# A helical minibinder on the strands and loops of an ATP synthase epsilon chain

The surface that the binder covers on its target, the ATP synthase epsilon chain from Peptostreptococcaceae, is a set of strands with exposed hydrophobic side chains, bordered by loops that carry acidic residues. The binder, a 93-residue minibinder, meets it with helices 1 and 3. All structures and binding effects described here are computed, not measured.

Target sequence: MATFNLQIVTPDKLFYNEEVDMLVVRTTEGDVGILKGHTDYVASLDIGIIKIKKDGVFKEATIAGGFIQVDKEKTTILTEAAEWPIEIDVERAKKAKELAESIINRKLSEREMDMAEVRLKKALNRIRTAQKD

Starting binder: DKNKKKFRKFFRKLLDFIREVLESDIDNLEDITEKFKSVLGEFKKNEEDFDPGPEGPNQKERLKLAEEQFEKAVKKKKEKFEKKKKKKKKKKK

This is the structural model for those sequences.
């Protein structure tokens, strides 16, 4: 299978740096599948799940938004956070969900509500991913 | 570990600016670029406070990647704006 280098970088670590068969990401413009030889491409990533195919096997990870840059030989994702499903602390994610919902229900400022909505999206994504079969 | 936390905050600010370039109005681009350069300049001023990582991209390499992605986001925003101007020009008779 033709491969390309996938590099996923967070503020804390190099989350991923391997040759892969395929990457599926959710961009703000839609879902995109990346294979070797993909044309140059840049986009903002939504909060969601990425799917990585390596040696014929798919793995999923959460992405807390970010940016993707694709060229012919290398794809680089910069993200605030990335987690494998087993790494997700579900109880902390549930508490983050409840806190964000409380802020939204108070209807404080537009800025605080916007920030809380982003935090809610992150929490829900992590909970759903961790609880997936 | 103070240096690791400081770098994390710095890196997150850079990612926020990259996202802001793609999502905000072209009129804000100059302001966003000045802010990005200012934050990057503060990092370079305090460079000795940041350690390279033992494996994978170190802090300098991660900053270089963020800078490159910022530049590409700016290019994409400008290209989208120029396409919009050309469409308006074709509609005028």
């Amino acid at each position: 299978m033709a491969t390309f280098n996938l590099q996923i970088v967070t503020p804390d670590k190099l989350f991923y740096n391997e040759e892969v068969d395929m990457l599926v990401v959710r961009t703000t413009e839609g879902d995109v599948g990346i294979l070797k030889g993909h044309t140059d491409y840049v986009a903002s990533l939504d909060i969601g799940i990425i799917k990585i195919k390596k040696d014929g096997v798919f793995k999923e990870a959460t992405i807390a938004g970010g940016f993707i840059q694709v060229d012919k030989e290398k794809t680089t994702i910069l993200t605030e956070a990335a987690e494998w499903p087993i790494e997700i602390d579900v109880e902390r994610a549930k508490k983050a969900k409840e806190l964000a919902e409380s802020i939204i229900n108070r209807k404080l400022s537009e800025r605080e509500m916007d920030m809380a909505e982003v935090r809610l999206k992150k929490a829900l994504n992590r909970i759903r991913t961790a609880q997936k079969d | 570990d103070k240096n690791k936390k400081k770098f994390r905050k710095f890196f997150r600010k850079l990612l926020d600016f990259i996202r802001e370039v793609l999502e905000s109005d072209i009129d804000n681009l100059e302001d966003i670029t000045e802010k990005f350069k200012s934050v990057l300049g503060e990092f370079k001023k305090n460079e000795e406070d940041f350690d390279p990582g033992p494996e994978g991209p170190n802090q300098k390499e991660r900053l270089k990647l963020a800078e490159e992605q910022f530049e590409k986001a700016v290019k994409k925003k400008k290209e989208k704006f120029e396409k919009k101007k050309k469409k308006k020009k074709k509609k005028k008779k």

At the start, binder helix 1 runs from the target's Pro11 and Asp12 past Leu78 and Glu80 to Phe67, while helix 3 reaches the target's Val9, Val42 and Gln69. Edits always refer to the binder. Each candidate is made from and compared with the reference, the best design so far.

## Helix 1 and its neighbors on helix 3

The predicted effect of R8K+F11L is a decrease in binding. In the starting binder's helix 1, Arg8 forms a salt bridge with target Asp12, and Phe11 rests on target Thr10, Pro11 and Leu78. The candidate has no reliable pose. Lysine keeps the charge while leucine gives up the ring, but this pair cannot separate their effects.

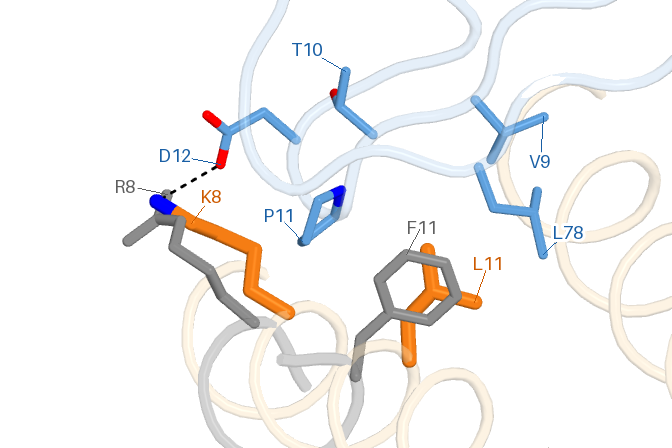
R8K+F11L beside target Val9, Thr10, Pro11, Asp12 and Leu78, with old side chains gray, new ones orange and target residues blue. Here and below, any dashes link polar atoms that lie close in one sampled model; the text follows the consensus of the predictions, so the two can differ.

L22M+G56K comes out as probably indistinguishable from the reference in modelled binding. On helix 1, Met22 keeps leucine's contact with target Phe67 and adds Ala43. On helix 3, Gly56 only grazes target Leu14, and lysine finds no lasting partner. Binder Leu15 and Pro57 lose target Thr79 and Leu14, respectively, so gains and losses may cancel.

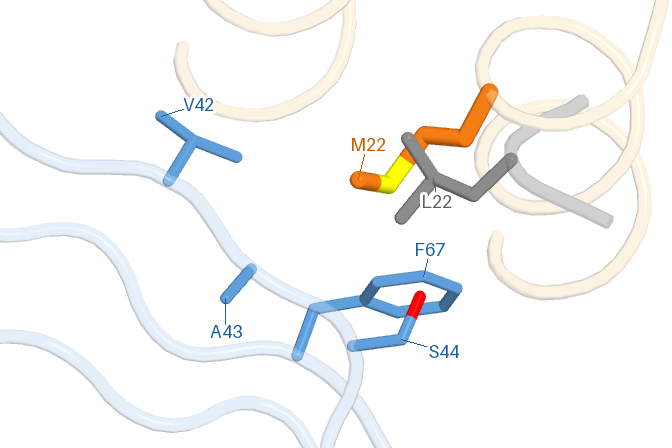
L22M with target Val42, Ala43, Ser44 and Phe67.

What L22R+L65F does to predicted binding is reduce it. Binder Leu22 lies against target Phe67, and Leu65 on helix 3 lightly brushes target Gln7, Val9, Thr76 and Leu78. No dependable pose emerges for the candidate. Either a charge beside Phe67 or a bulky ring against the strands could be responsible.

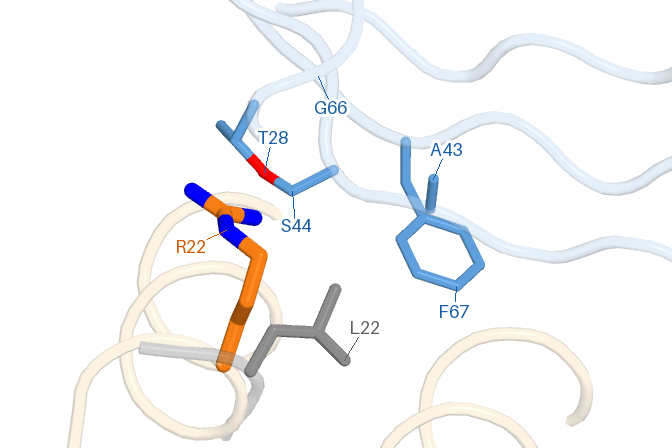
L22R, laid onto the earlier design's pose, with target Thr28, Ala43, Ser44, Gly66 and Phe67.

F11W seems, in the model, to bind more strongly than the reference. Like phenylalanine, binder Trp11 covers target Pro11 and Leu78, but it trades Thr10 for Val9 and Glu80 and hydrogen-bonds to the Thr79 backbone. The indole plausibly suits this site by combining a broad nonpolar face with a hydrogen-bond donor. This candidate becomes the reference.

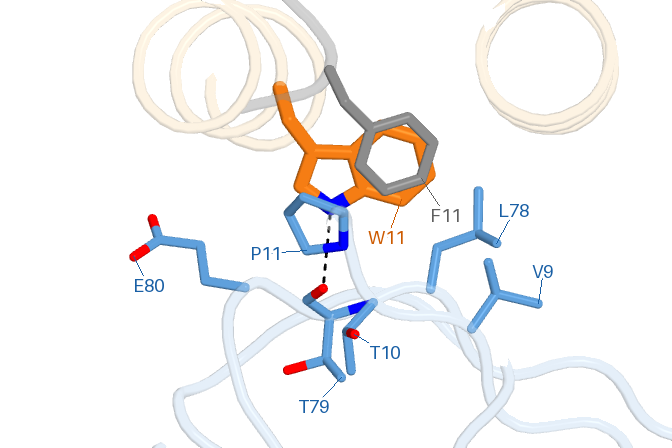
F11W with target Val9, Thr10, Pro11, Leu78, Thr79 and Glu80.

For F7E, the computed change in binding is a large decrease. Binder Phe7, a turn before Trp11, sits on target Pro11, and with glutamate the complex cannot be placed with confidence. Aromatic rings pair well with proline, whereas glutamate probably both loses that packing and brings negative charge near target Asp12.

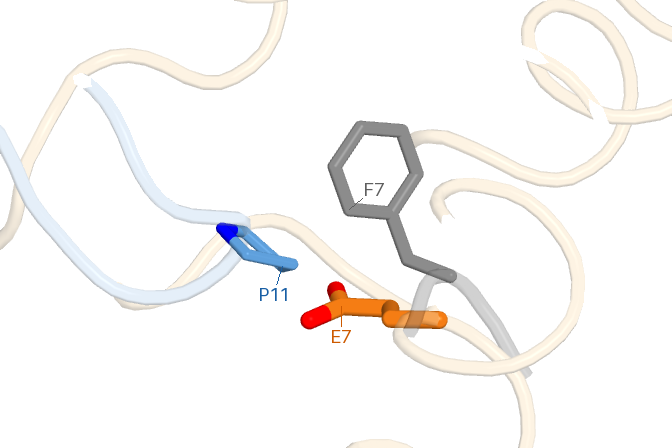
F7E with target Pro11.

## The hydrophobic strands

I18A+Q69V registers as probably tighter than the reference in the prediction. Ala18 on helix 1 still touches target Phe67, and binder Val69 on helix 3 retains glutamine's partners, target Phe67, Gln69 and Leu78. Binder Arg19 gains Phe67, while Trp11 and Leu15 let go of target Thr79. Smaller nonpolar side chains may seat better here, though neither edit can be credited alone. Both are carried forward.

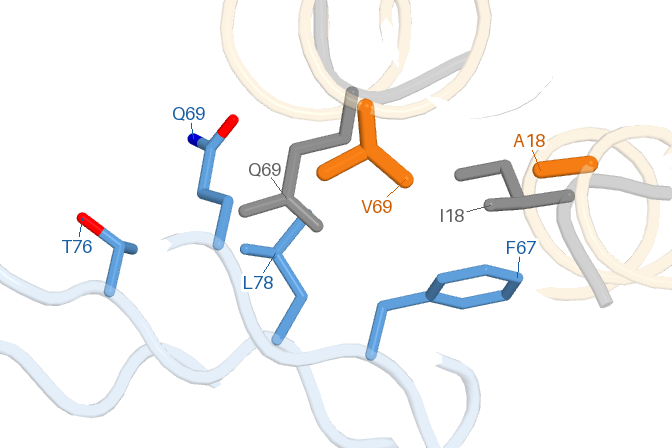
I18A+Q69V with target Phe67, Gln69, Thr76 and Leu78.

F7V+L65T reduces predicted binding sharply relative to the reference. Binder Val7 hardly reaches target Pro11. Binder Leu65, by now settled on target Val9, Thr76 and Leu78, gives way to a threonine that only skims Gln7. Binder Arg62 and Lys72 also lose contacts. The likely cause is reduced hydrophobic cover at one or both edited sites.

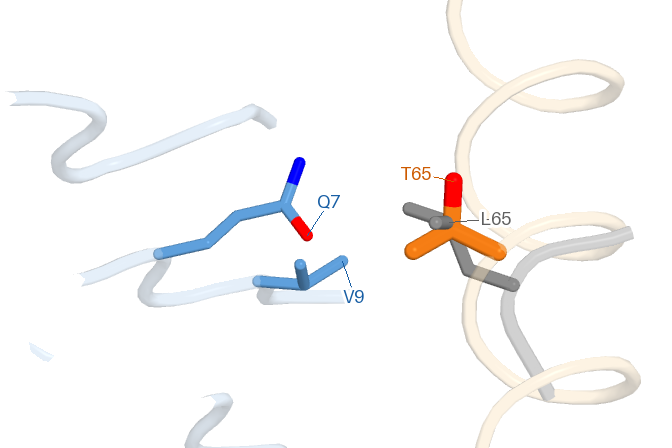
L65T, with the old binder laid onto the new pose, beside target Gln7 and Val9.

The P57R+L65I candidate appears in the model to bind more strongly than the reference. On helix 3, Pro57 touches target Asp12 but arginine has no stable partner, and Ile65 keeps only target Val9. Elsewhere, binder Trp11 and Leu15 recover target Thr79 and Leu22 gains Val42, while Arg19 loses Ser44 and Phe67 and Arg62 loses its packing on Pro11. The edited residues' own contacts do not explain the gain. This pair enters the reference.

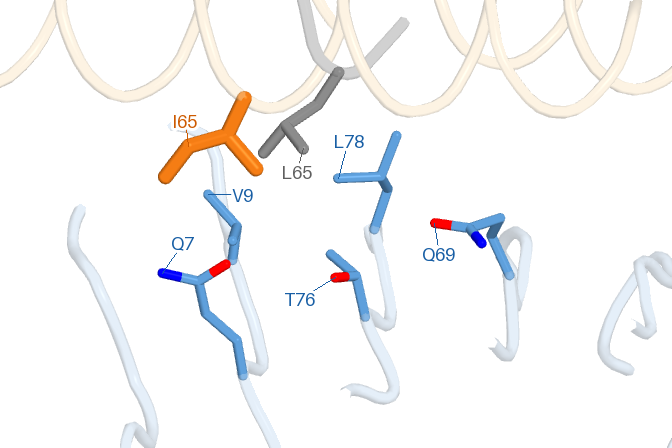
L65I with target Gln7, Val9, Gln69, Thr76 and Leu78.

## The edge around target Asp40 to Ser44

No change in binding is predicted for K76I. Binder Lys76 on helix 3 lies against target Asp40 and hydrogen-bonds to its backbone. Isoleucine gives up that bond and spreads over target Asp40, Tyr41 and Val42, apparently an even exchange.

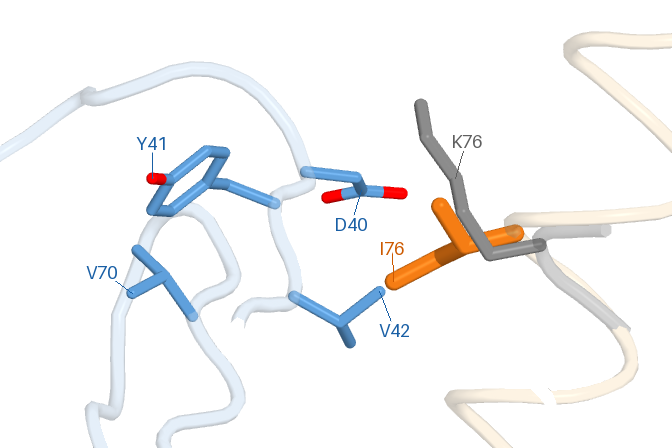
K76I with target Asp40, Tyr41, Val42 and Val70.

L22P is probably on a par with the reference in computed binding. Binder Pro22 retains target Val42, Ala43 and Phe67 but not Ser44. Binder Arg19 gains hydrogen bonds to target Ser44 and the Leu45 backbone, while Lys76 loses its bond to Asp40. Proline often disrupts helices, but here its nonpolar ring seems to suffice.

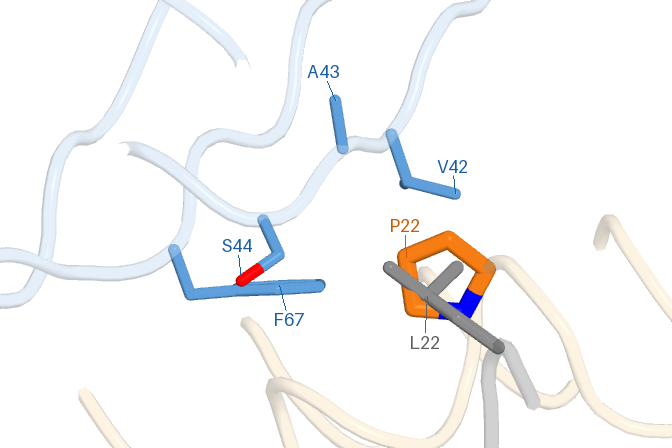
L22P with target Val42, Ala43, Ser44 and Phe67.

What A66M+K76I does to modelled binding is essentially nothing. On helix 3, Met66 settles on target Leu78, which alanine scarcely reaches, and Ile76 again swaps a hydrogen bond for packing on target Asp40, Tyr41 and Val42. The added nonpolar contact brings no evident benefit.

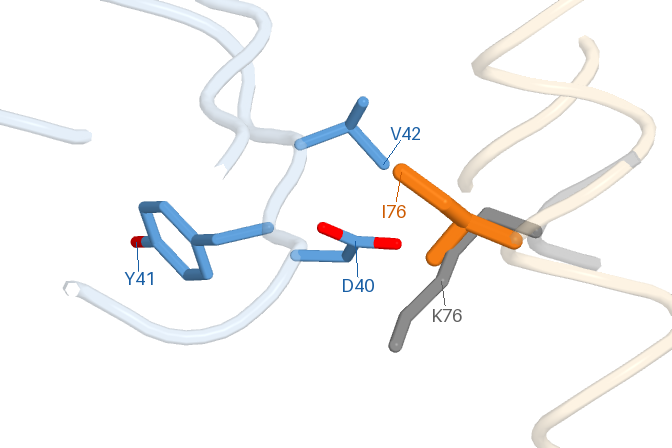
K76I, in the A66M+K76I candidate, with target Asp40, Tyr41 and Val42.

## Along the face of helix 1

F7N+A18S seems, by prediction, to bind less strongly than the reference. Binder Asn7 replaces ring packing on target Pro11 with a hydrogen bond to its backbone, and Ser18 stays on target Phe67. Binder Trp11 loses target Thr10 and Leu78, and Arg8 loses Pro11, although Glu55 gains a salt bridge to target Lys13. The new polar contacts apparently do not repay the lost packing, but the edits' shares are unresolved.

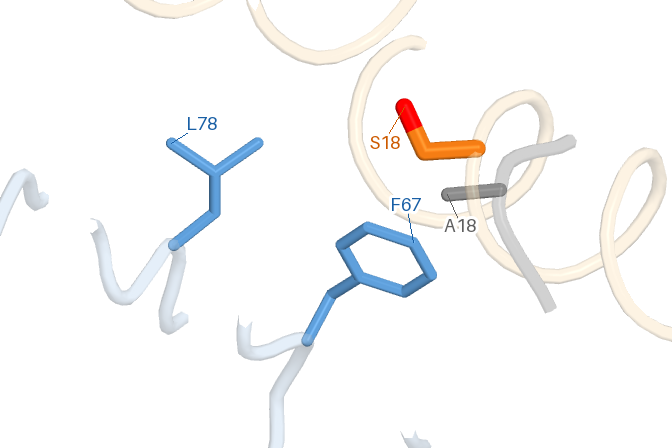
A18S with target Phe67 and Leu78.

The expected change in binding for K4R+R19Q is negligible. Binder Lys4 has no persistent contact, and arginine merely brushes target Asp12. Binder Gln19 hydrogen-bonds to target Ser44, where arginine only grazes Ser44 and Phe67. A bond at this edge may gain little over one to water.

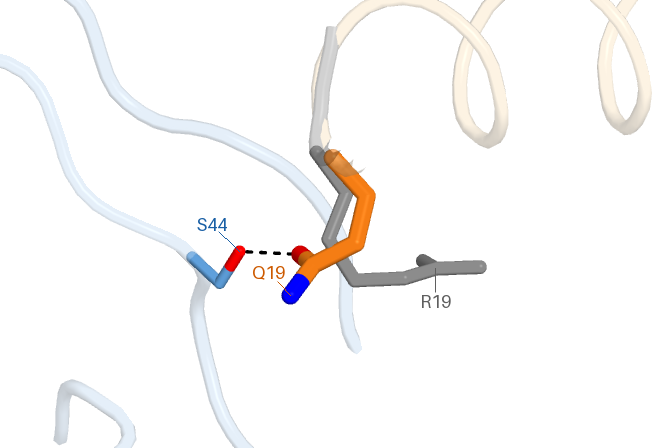
R19Q with target Ser44.

L15F comes out as probably looser than the reference in the model. Binder Phe15 keeps leucine's partners, target Leu78 and Thr79, and adds Gly66 and Glu80. These contacts do not account for the loss; the rigid ring may be too bulky for the space.

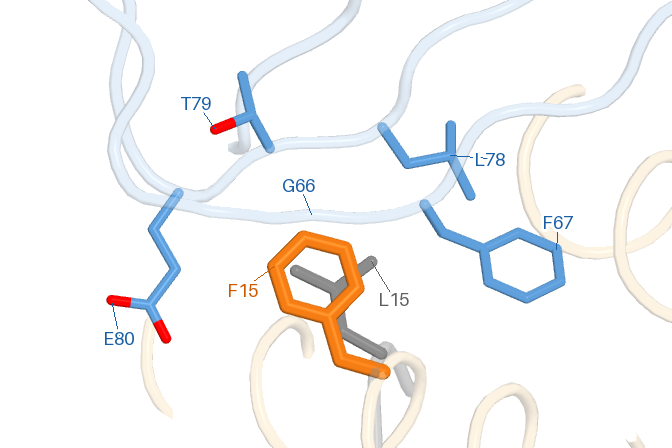
L15F with target Gly66, Phe67, Leu78, Thr79 and Glu80.

## Contacts around target Val42 and Phe67

L22P+K76I leaves predicted binding essentially unchanged. Binder Pro22 again drops target Ser44, which Arg19 hydrogen-bonds, and Ile76 trades lysine's backbone bond for packing on target Asp40, Tyr41, Val42 and Gln69. Binder Ile65 loses target Val9. Two individually neutral edits remain neutral together.

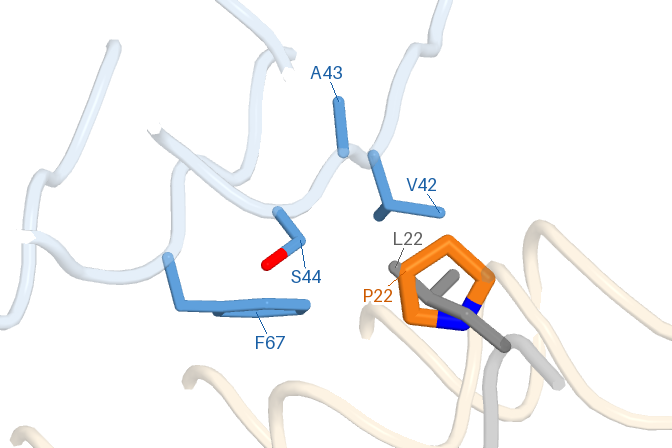
L22P, in the L22P+K76I candidate, with target Val42, Ala43, Ser44 and Phe67.

V69T+K76I appears in the computation to bind about as strongly as the reference. Binder Thr69 keeps valine's contacts with target Phe67, Gln69, Thr76 and Leu78, while Ile76 rests on target Asp40 and Val42 without the hydrogen bond. Threonine shares valine's branched shape, suggesting that fit matters more at position 69 than strict hydrophobicity.

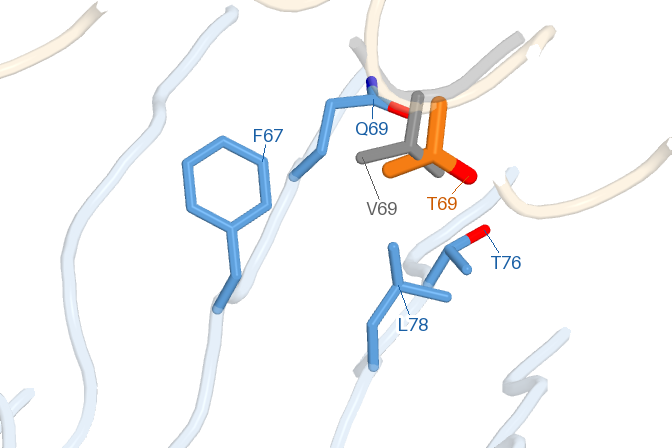
V69T with target Phe67, Gln69, Thr76 and Leu78.

## Helix 1 from the Pro11 loop to Ser44

The predicted binding change for R8K+K44R is nil. Binder Lys8 preserves arginine's packing on target Pro11 and its salt bridge with Asp12. Position 44, on helix 2, makes no lasting target contact with either residue. This tolerance points to F11L as the likelier cause of the earlier R8K+F11L loss, though the background differs.

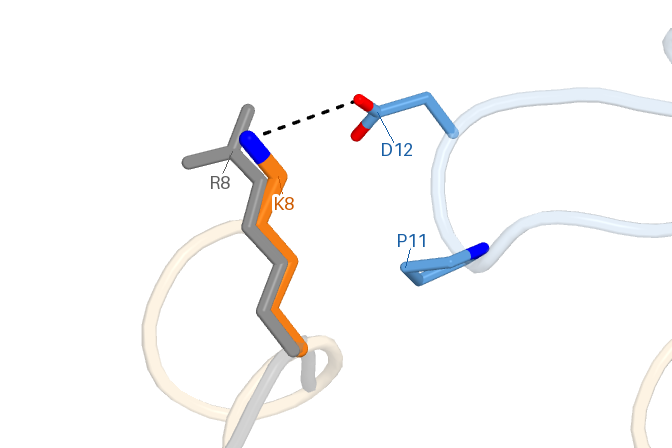
R8K with target Pro11 and Asp12.

R19H+K37Y is probably indistinguishable from the reference in modelled binding. Binder His19 hydrogen-bonds to target Ser44 and lies against Gly66 and Phe67, a closer engagement than arginine's. Position 37 on helix 2 has no steady partner before or after. As with glutamine, a bond to Ser44 yields no apparent advantage.

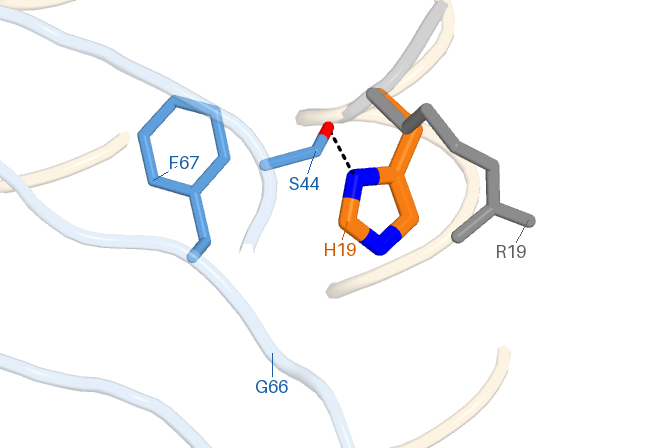
R19H with target Ser44, Gly66 and Phe67.

What W11I does to predicted binding is reduce it greatly. Binder Trp11 spans target Val9, Thr10, Pro11 and Leu78 and bonds to the Thr79 backbone, whereas isoleucine reaches only Pro11. Binder Phe7 also loses target Pro11, and Leu15 loses Thr79. New contacts, including a salt bridge from binder Lys76 to target Asp40, do not compensate. A large aromatic at position 11 seems to support its neighbors' packing as well as its own.

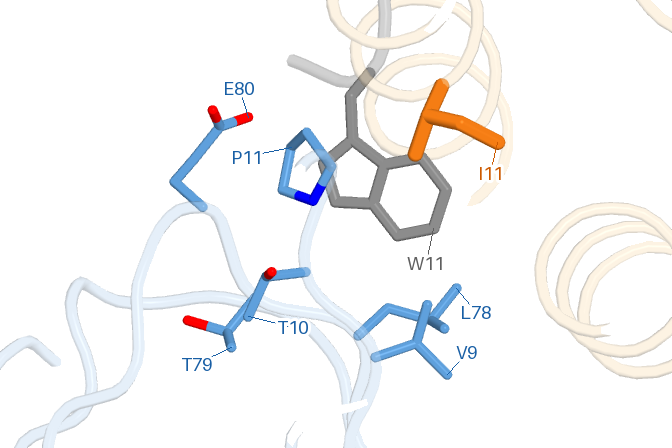
W11I with target Val9, Thr10, Pro11, Leu78, Thr79 and Glu80.

## The interface as a whole

The best design carries F11W+I18A+P57R+L65I+Q69V. It is predicted to bind far better than the starting design, and its interface is modelled with confidence.

Final binder: DKNKKKFRKFWRKLLDFAREVLESDIDNLEDITEKFKSVLGEFKKNEEDFDPGPEGRNQKERLKIAEEVFEKAVKKKKEKFEKKKKKKKKKKK

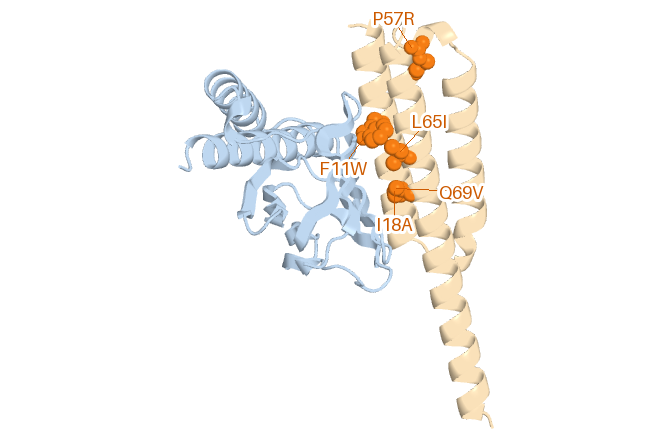
The final complex, with the target pale blue, the binder pale orange and side chains that differ from the start as orange spheres.

The predictions favor aromatic cover around target Pro11. Tryptophan at binder position 11 does best, bridging to target Val9 and Leu78 and bonding to the Thr79 backbone. Phenylalanine is favored at position 7, since every candidate that replaces it fares worse.

Across the strands, the predictions favor modest, mostly nonpolar side chains on the binder: leucine at 15, alanine at 18, isoleucine at 65, and valine or threonine at 69, although the gains involving 18, 65 and 69 come from paired edits. Position 22, over target Val42 and Phe67, accepts leucine, methionine or proline.

At the rim, binder Arg8 (or lysine) pairs with target Asp12. Binder Arg12 and Lys72 pair with target Glu80 and Asp71, and Arg62 bonds to the backbone of target Thr10 and Pro11, but these three positions are untested. Binder positions 19 and 76 tolerate the changes tried without gain.

The predictions argue against smaller or polar residues at binder position 7, aliphatic ones at 11 and phenylalanine at 15. With less certainty, because the edits are paired, they also disfavor serine at 18, arginine at 22, and threonine or phenylalanine at 65.